A nanobody against photosynthetic protein synthase I from Vibrionaceae: residue by residue at the Cys65 loop

Cys65 is the residue to find first on this target, photosynthetic protein synthase I from Vibrionaceae. It lies in a short loop, Thr63 to Asp67, with polar His64 on one side and Pro66 and the acidic Asp67 on the other. Beside the loop, helices offer a greasier surface: Pro70, Ala74, Ala77 and Ala78, then the aromatic pair Tyr114 and Phe115. Ala149, Met150 and Leu177 come in from other loops. Everything here is computed, not measured: the structures are modelled, and the outcomes are a model's scores for the interface.

The target sequence is: MKVKILVLAAALLAGLGARYAVDHFEEPKTAAVSNFALETGSSPMNLFDANDERVRVVYFGYTHCPDVCPTSLAILAASLKSLPEDTLQAIRPVFITLDPKRDTPDAAKEYAGYFHPMIEGGSGSEDTINALAKKYGVLYQVTELEDSAMEYAVDHSSYFYFLSPEGALLEKVPHTLNPNMVSDAIFRLTETATQ

The binder is a nanobody of 121 residues, numbered straight along its chain rather than by an antibody scheme. Its CDR2 faces mostly the helices, and its CDR3 runs along the Cys65 loop towards Met150.

The starting nanobody, the first incumbent, is: QVQLVESGGGLVQAGGSLRLSCAASGYTSGIHIMGWFRQAPGKEREGVAAMLLRVDFPLYADSVKGRFTISRDKGKNTVYLQMDSLKPEDTATYYCAAGDSSLSPKYMKQWGQGTQVTVSS

The two are predicted to dock like this:
Amino acid sequence: MKVKILVLAAALLAGLGARYAVDHFEEPKTAAVSNFALETGSSPMNLFDANDERVRVVYFGYTHCPDVCPTSLAILAASLKSLPEDTLQAIRPVFITLDPKRDTPDAAKEYAGYFHPMIEGGSGSEDTINALAKKYGVLYQVTELEDSAMEYAVDHSSYFYFLSPEGALLEKVPHTLNPNMVSDAIFRLTETATQ
Amino acid sequence: QVQLVESGGGLVQAGGSLRLSCAASGYTSGIHIMGWFRQAPGKEREGVAAMLLRVDFPLYADSVKGRFTISRDKGKNTVYLQMDSLKPEDTATYYCAAGDSSLSPKYMKQWGQGTQVTVSS
């Protein structure tokens, strides 16, 4: 009886100690992941910066994507062209590559700029891109292409992700041919509380 | 399957204008982008301007923005390149191309025969 009580007490204390250690170590990892190391051209891209109050309008794709990515970015560009200047100054449109092996920071920046000068283009390490994609539930898979100059494709979900300056997901808008679906989300998320 | 025929090239003095035309014939349902590439002697073929056909969205290389305009006639399956304020550096063979996604010649599926544009100084 006395030995069983001692064993149970020791197990409880060990469990509490393990719980404390897990909680302590996990907090630093979570904080480090929120600070993604992205680049645009030769400059750091500070995607999540509390001093930059703009809503991020993020599209995940890659420069070798046939049809869907260039169509989505063209729709984003059309939405941007329709917005008043005050609204434009409240948003930060960003293209992030899912294919950093082929898409350098320079390549991502150049590609995004083809569609609209406001659209930033970002790349990073495979680990950084994977962590960012996991954070927002961006599904993507690499598929080898037999007898193709592209060598492989990246199958991915196609959404516009509306993010707060701190990286909270505010809204998703699926791929669309209607720029009003994107511009309407921009208006909803940049309106003052009285509007 | 799709055939592309260019026209409108020629000789022009610097500061002048030319209008290129590319007519597509045959089966076009698998073509997402149509546009213009150019190749000067001793240089690699480069993208100039393209049209995303599904959304009628123009793309331009930085070197031609503000000087060149791409447009489309859906009824004739034809794209046009209006080239204004031409410079000697614009001298090249201009090719119409059709393909999938970008201004990269690597990903074009069909090419025209090319038309010469020469800009004299």

The first mutant is H32E + S101L, and it is predicted to bind much more weakly than the incumbent, which stays. In the incumbent, His32 of CDR1 rests against the target's Asp67, while Ser101 of CDR3 hydrogen-bonds to the backbone of Cys65 and touches Pro66 and Pro70. The model places neither new side chain confidently. Glutamate would bring a negative charge towards Asp67, a likely handicap, but the two mutations cannot be separated.

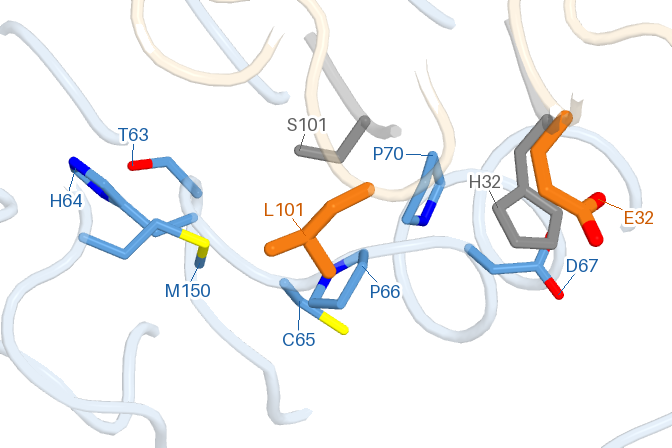
H32E and S101L (orange) over the old side chains (gray), laid onto the earlier pose, near the target's Cys65, Pro66, Asp67 and Pro70 (blue). Each close-up shows one of several predicted models, with close polar atoms joined by dashes; the discussion ignores those that don't recur across predictions.

L59K comes next, alone, and computed binding goes down sharply; the incumbent is kept. Leu59, in CDR2, sits against the rings of the target's Tyr114 and Phe115. The lysine has no reliable modelled position. The probable reason is polarity: a charged side chain replaces a greasy one that was resting on aromatic surface.

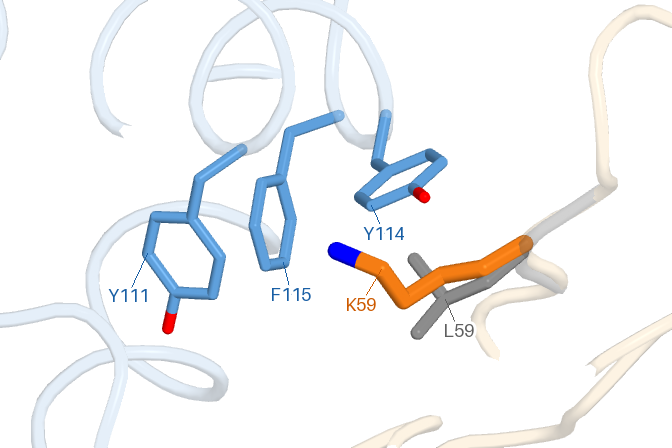
L59K, laid onto the earlier pose, near the target's Tyr111, Tyr114 and Phe115.

In CDR3, the mutant L103V is far inferior by the score, so nothing carries forward. Leu103 touches the target's Tyr114, close to where Leu59 also lands. Valine is just as greasy but shorter, and the model gives it no dependable position. Lost reach towards the tyrosine may be the cause, since polarity hardly changes.

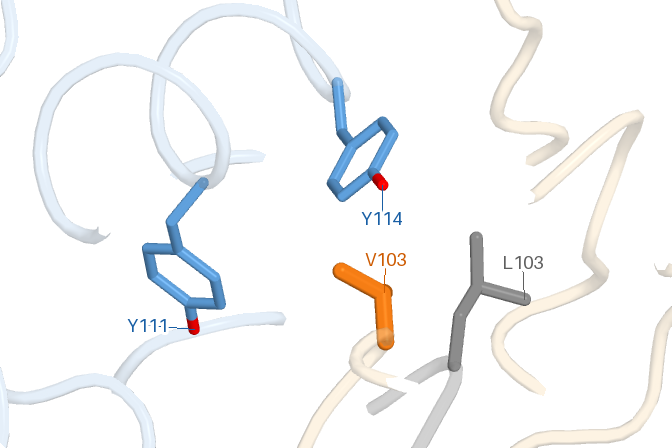
L103V near the target's Tyr111 and Tyr114.

R54L is predicted to impair binding, plainly though less drastically, and the incumbent holds. Arg54 of CDR2 forms a salt bridge with the target's Asp67 and also lies against Leu177. Leucine could still suit Leu177, but it has no charge to offer the aspartate, which probably accounts for the loss. Its own position is not modelled with confidence.

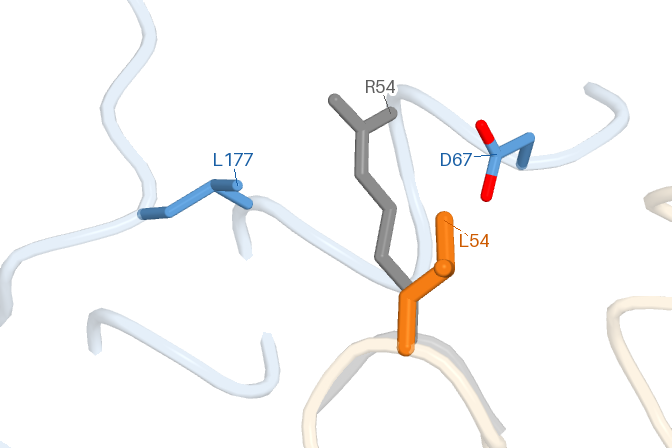
R54L, laid onto the earlier pose, near the target's Asp67 and Leu177.

With Y107S, predicted affinity is essentially unchanged, and the incumbent is retained. That is surprising on the contacts alone. Tyr107, late in CDR3, hydrogen-bonds to the target's His64 and touches His64, Ala149 and Met150; the small serine holds no lasting contact, and neighbouring Lys106 lets go of Ala149 as well. The lost contacts do not show up in the score, which suggests that the tyrosine contributes little here.

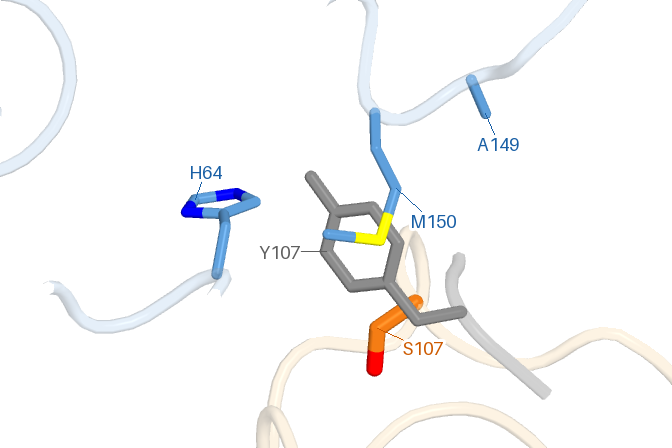
Y107S near the target's His64, Ala149 and Met150.

H32Y + L53F + Y107E is a triple mutant that scores far below the incumbent and is dropped. His32 and Tyr107 give up the contacts already described, to Asp67 and to the His64 and Met150 area, whereas Leu53 of CDR2 had no steady contact to lose. None of the three new side chains is placed confidently. An acid beside Met150 looks like a poor match, but the blame cannot be assigned among three mutations.

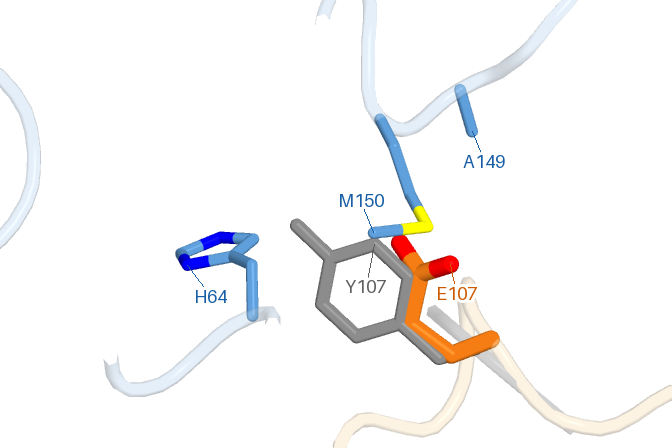
Y107E, laid onto the earlier pose, near the target's His64, Ala149 and Met150.

The double mutant F57E + Y107D is likewise predicted to bind much more weakly, leaving the incumbent in place. Phe57 of CDR2 lies across the target's Ala74, Ala77 and Phe115, a thoroughly nonpolar patch. Neither acid has a trustworthy position in the model. Putting a negative charge where Phe57 sits is the likelier problem, though Y107D is present too and may share in it.

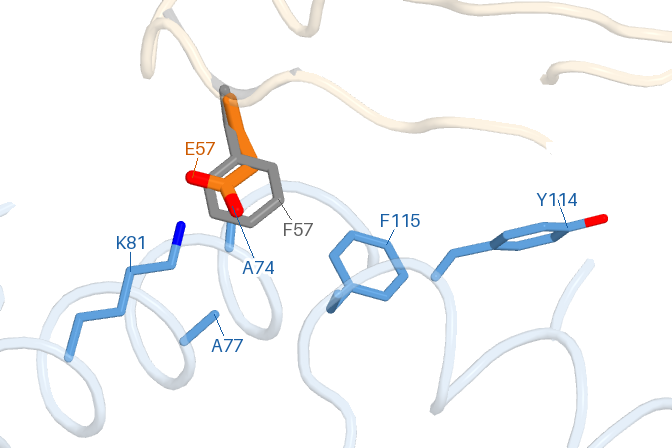
F57E, laid onto the earlier pose, near the target's Ala74, Ala77, Lys81, Tyr114 and Phe115.

S101G is predicted to improve binding, clearly, and becomes the incumbent. Ser101 loses its side-chain hydrogen bond to the backbone of the target's Cys65 and its contacts with Pro66 and Pro70. In exchange, the glycine makes a backbone-to-backbone hydrogen bond with Pro66. Tyr107 also loses its hydrogen bond to His64. Counting contacts would not predict a gain; perhaps a residue without a side chain simply lets the loop settle closer to Pro66.

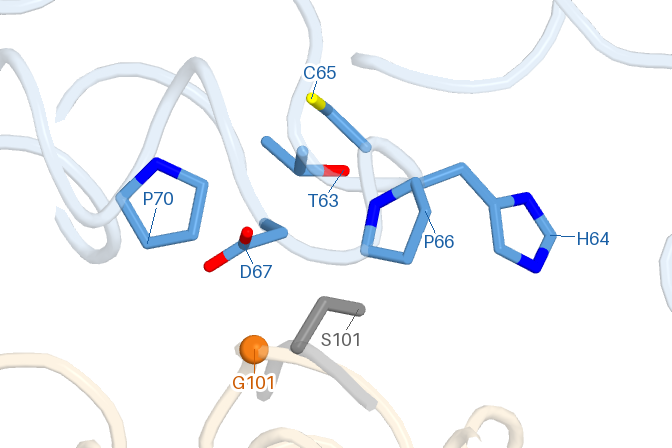
S101G near the target's Cys65, Pro66, Asp67 and Pro70.

G101R, at the same position, sends computed binding down steeply, and the glycine stays. The backbone hydrogen bond to the target's Pro66 is gone, and the arginine has no confident position. Size is the simplest explanation: a long, charged side chain now has to fit where there was none.

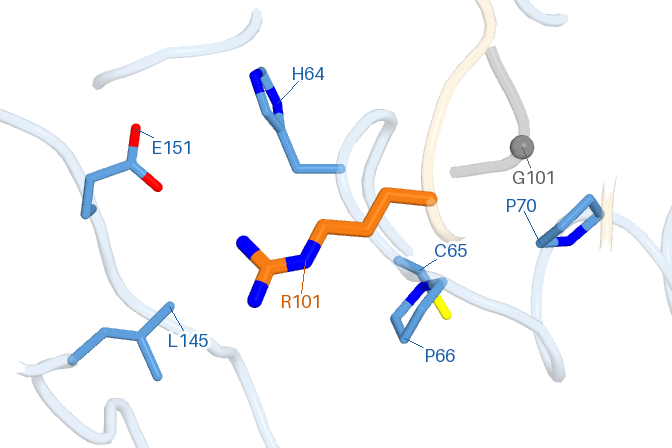
G101R near the target's Cys65, Pro66, Pro70, Leu145 and Glu151.

F57L + L59V trims two greasy CDR2 side chains at once, and the mutant is far inferior by the score; the incumbent survives. Phe57 had covered Ala74, Ala77 and Phe115 of the target, and Leu59 had covered Tyr114 and Phe115. Both replacements are nonpolar, yet neither is placed reliably. Smaller side chains probably cover this patch less well, but the pair does not reveal which mutation costs more.

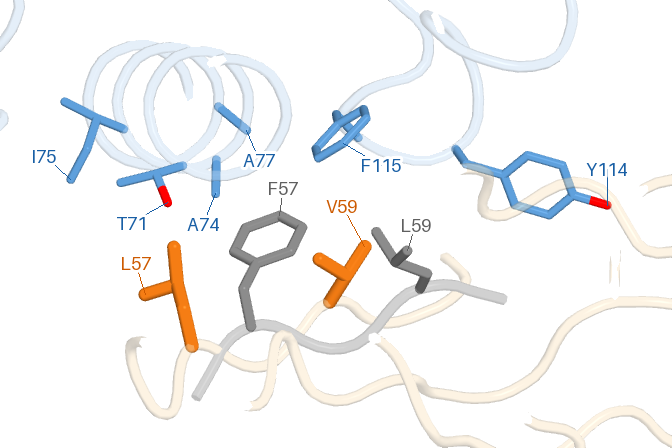
F57L and L59V near the target's Ala74, Ala77, Tyr114 and Phe115.

L59F + G101R + Y107F is predicted to impair binding severely, and the incumbent remains. Here the contacts are readable. Phe59 still touches the target's Tyr114 and Phe115, and Phe107 still touches His64, as the tyrosine did. Arg101 swaps the backbone bond with Pro66 for a side-chain hydrogen bond to the backbone of Thr63, while Leu103 comes away from Tyr114. Arg101 is the prime suspect, having failed alone, but the other two mutations are not cleared.

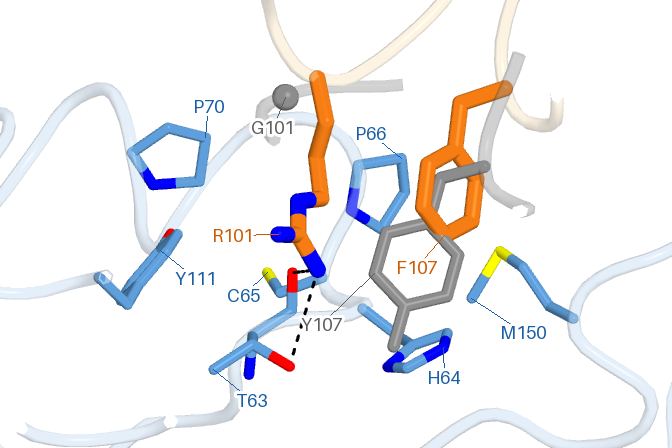
G101R and Y107F near the target's Thr63, His64, Pro66 and Met150.

The mutant F57W + D100M has lower predicted affinity, by a plain margin rather than a huge one, and the incumbent is unchanged. Trp57 keeps Ala74 and Ala77 of the target and adds Ala78, but gives up Phe115. Met100, in CDR3, keeps the aspartate's contact with Pro66 and adds Met150, and Tyr107 regains its hydrogen bond to His64. On paper this is a richer interface, so the contacts do not explain the drop.

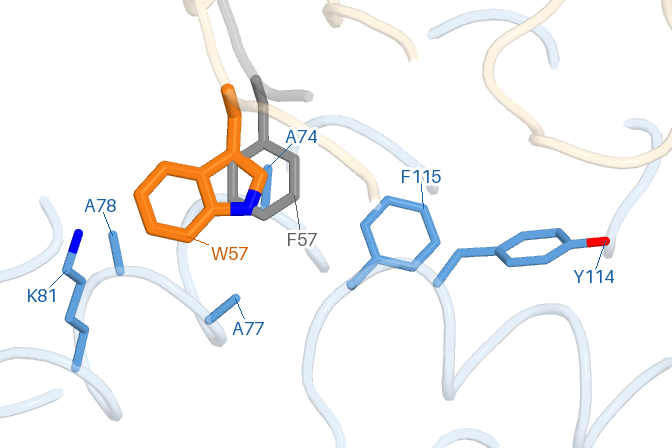
F57W near the target's Ala74, Ala77, Ala78 and Phe115.

H32Y + L103F is another pair, and it is predicted to bind far more weakly; the incumbent carries on. In the incumbent His32 touches both Pro66 and Asp67 of the target, and Tyr32 keeps only Asp67. Phe103 still rests on Tyr114, as the leucine did. One lost contact seems too little for so large a fall, and the pair leaves the responsible mutation unidentified.

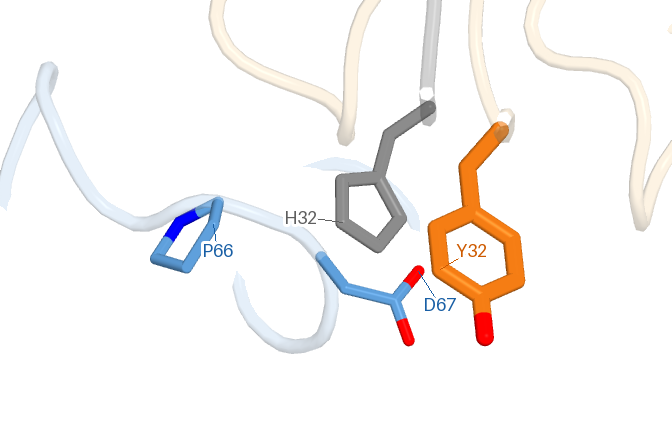
H32Y near the target's Pro66 and Asp67.

H32Y + R54K + S102G also fares far worse by the score, so the incumbent stands. Arg54 had its salt bridge with the target's Asp67 and its contact with Leu177; Ser102, in CDR3, had no steady contact. None of the new side chains is modelled with confidence. Lysine preserves the positive charge, so R54K is not an obvious culprit, but this mutant cannot settle the matter.

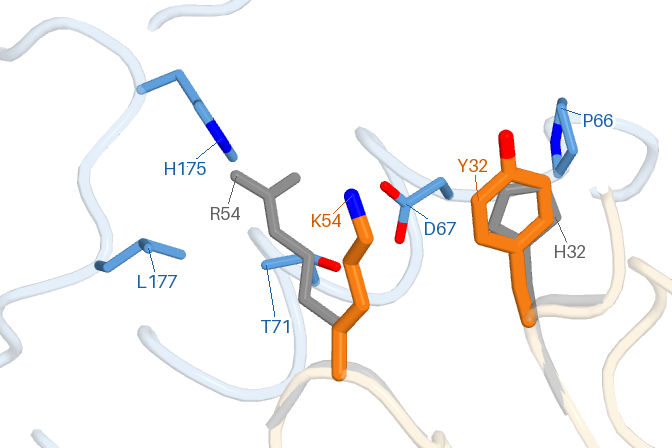
R54K and H32Y, laid onto the earlier pose, near the target's Pro66, Asp67 and Leu177.

R54K + D100S + Y107L is predicted to bind more tightly, a clear gain, and it takes over as the incumbent. Lys54 keeps both the salt bridge with the target's Asp67 and the contact with Leu177. Ser100 still touches Pro66, now without the aspartate's charge. Leu107 keeps His64 and adds Met150, a sensible greasy pairing. Elsewhere, the binder's Lys65 picks up a hydrogen bond to the backbone of Gly113. The credit belongs to the set, not to any one member.

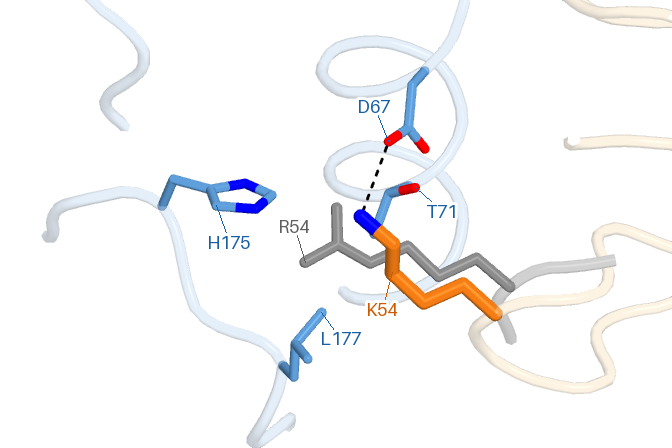
R54K near the target's Asp67 and Leu177.

S102A + S104K raises computed binding again, clearly, and becomes the new incumbent. Ala102 holds the contact with the target's Tyr111 that the serine had made. Position 104 previously touched nothing steadily; Lys104 now lies against Thr63 and His64. Phe57 also reaches Ala78, and the backbone of the binder's Tyr60 hydrogen-bonds with that of Tyr114. The longer side chain at 104 plausibly helps by reaching the loop, though the two mutations are not tested apart.

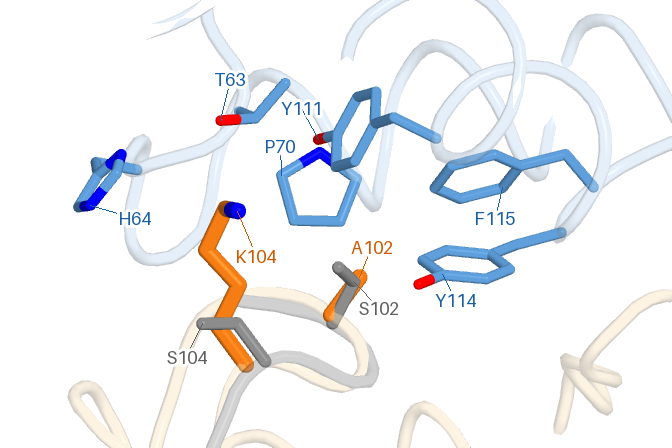
S102A and S104K near the target's Thr63, His64 and Tyr111.

L52V + A102Y + L103F is much inferior by the score, and the incumbent keeps its place. Tyr102 gains a good deal: contacts with the target's Thr63 and Tyr111, a backbone hydrogen bond with Thr63, and another hydrogen bond to Glu110, which Lys104 also meets in a salt bridge. But Val52, in place of the CDR2 leucine that rested on Pro70, makes only glancing contact, as does Phe103 with Tyr114. The backbone bond from Tyr60 and the hydrogen bond from the binder's Lys65 disappear. The new polar contacts evidently do not make up for the weakened fit in the model, whichever mutation causes it.

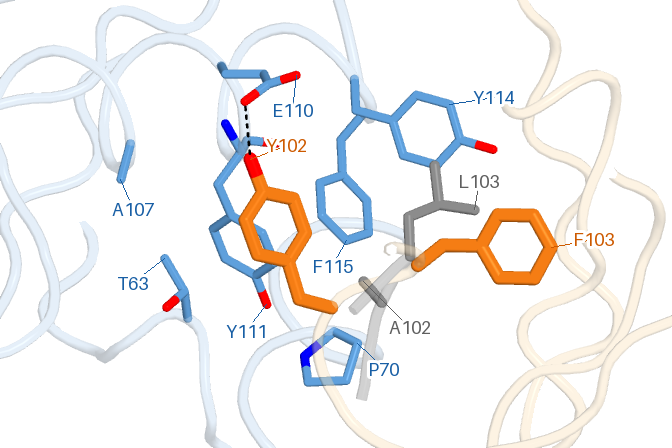
A102Y and L103F near the target's Thr63, Glu110, Tyr111 and Tyr114.

G101S is predicted to bind much more weakly, and the glycine is kept. Ser101 trades the backbone bond with the target's Pro66 for a side-chain hydrogen bond to the backbone of Thr63. Phe57 loses Ala78, Ala102 loses Tyr111, and the backbone bond between Tyr60 and Tyr114 goes too. Even a small side chain at 101 seems to disturb the contacts around it.

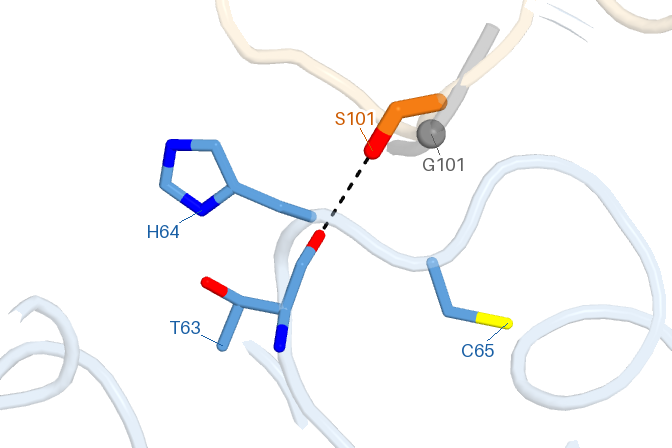
G101S, with the old binder laid onto the new pose, near the target's Thr63, His64 and Cys65.

The overall best is therefore the mutant that brought in S102A + S104K, which also carries S101G, R54K, D100S and Y107L. It is predicted to bind far more tightly than the starting nanobody, and its modelled interface is confident.

The best design is: QVQLVESGGGLVQAGGSLRLSCAASGYTSGIHIMGWFRQAPGKEREGVAAMLLKVDFPLYADSVKGRFTISRDKGKNTVYLQMDSLKPEDTATYYCAAGSGALKPKLMKQWGQGTQVTVSS

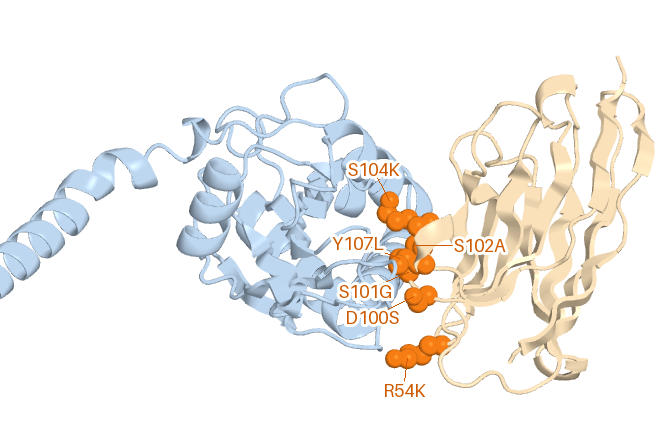
The whole complex of the best design, target pale blue and binder pale orange, with the changed side chains as orange spheres.

What this target wants, as far as the predictions go, is a greasy CDR2 and CDR3 face over the helices, a positive charge for Asp67, and a bare backbone at 101. Position 101 gives the clearest lesson: glycine beats serine in two different backgrounds, and arginine alone fails badly. At 54, a positive side chain is favored. Leucine alone is worse, while lysine keeps the salt bridge and appears in a successful set, although also in one that fails.

Against Tyr114 and Phe115, leucine is favored at both 59 and 103. Lysine at 59 and valine at 103 each fail alone; phenylalanine at either position has been seen only in combinations that fail. Phenylalanine is the best choice seen at 57, where glutamate, leucine and tryptophan all come in losing pairs. Leucine at 52, on Pro70, is worth keeping, with valine tried only in a losing trio.

Position 107 is more forgiving: serine matches tyrosine, and leucine belongs to a winning set. Acids there appear only in failures, each time with company. Serine at 100, alanine at 102 and lysine at 104 have all done well, but only as parts of sets. His32 is best left alone for now, since every replacement sits in a losing combination and none has been tried by itself. Above all, the predictions favor avoiding charge on the greasy patch and any side chain at 101, and they warn against judging a mutant by how many contacts it gains.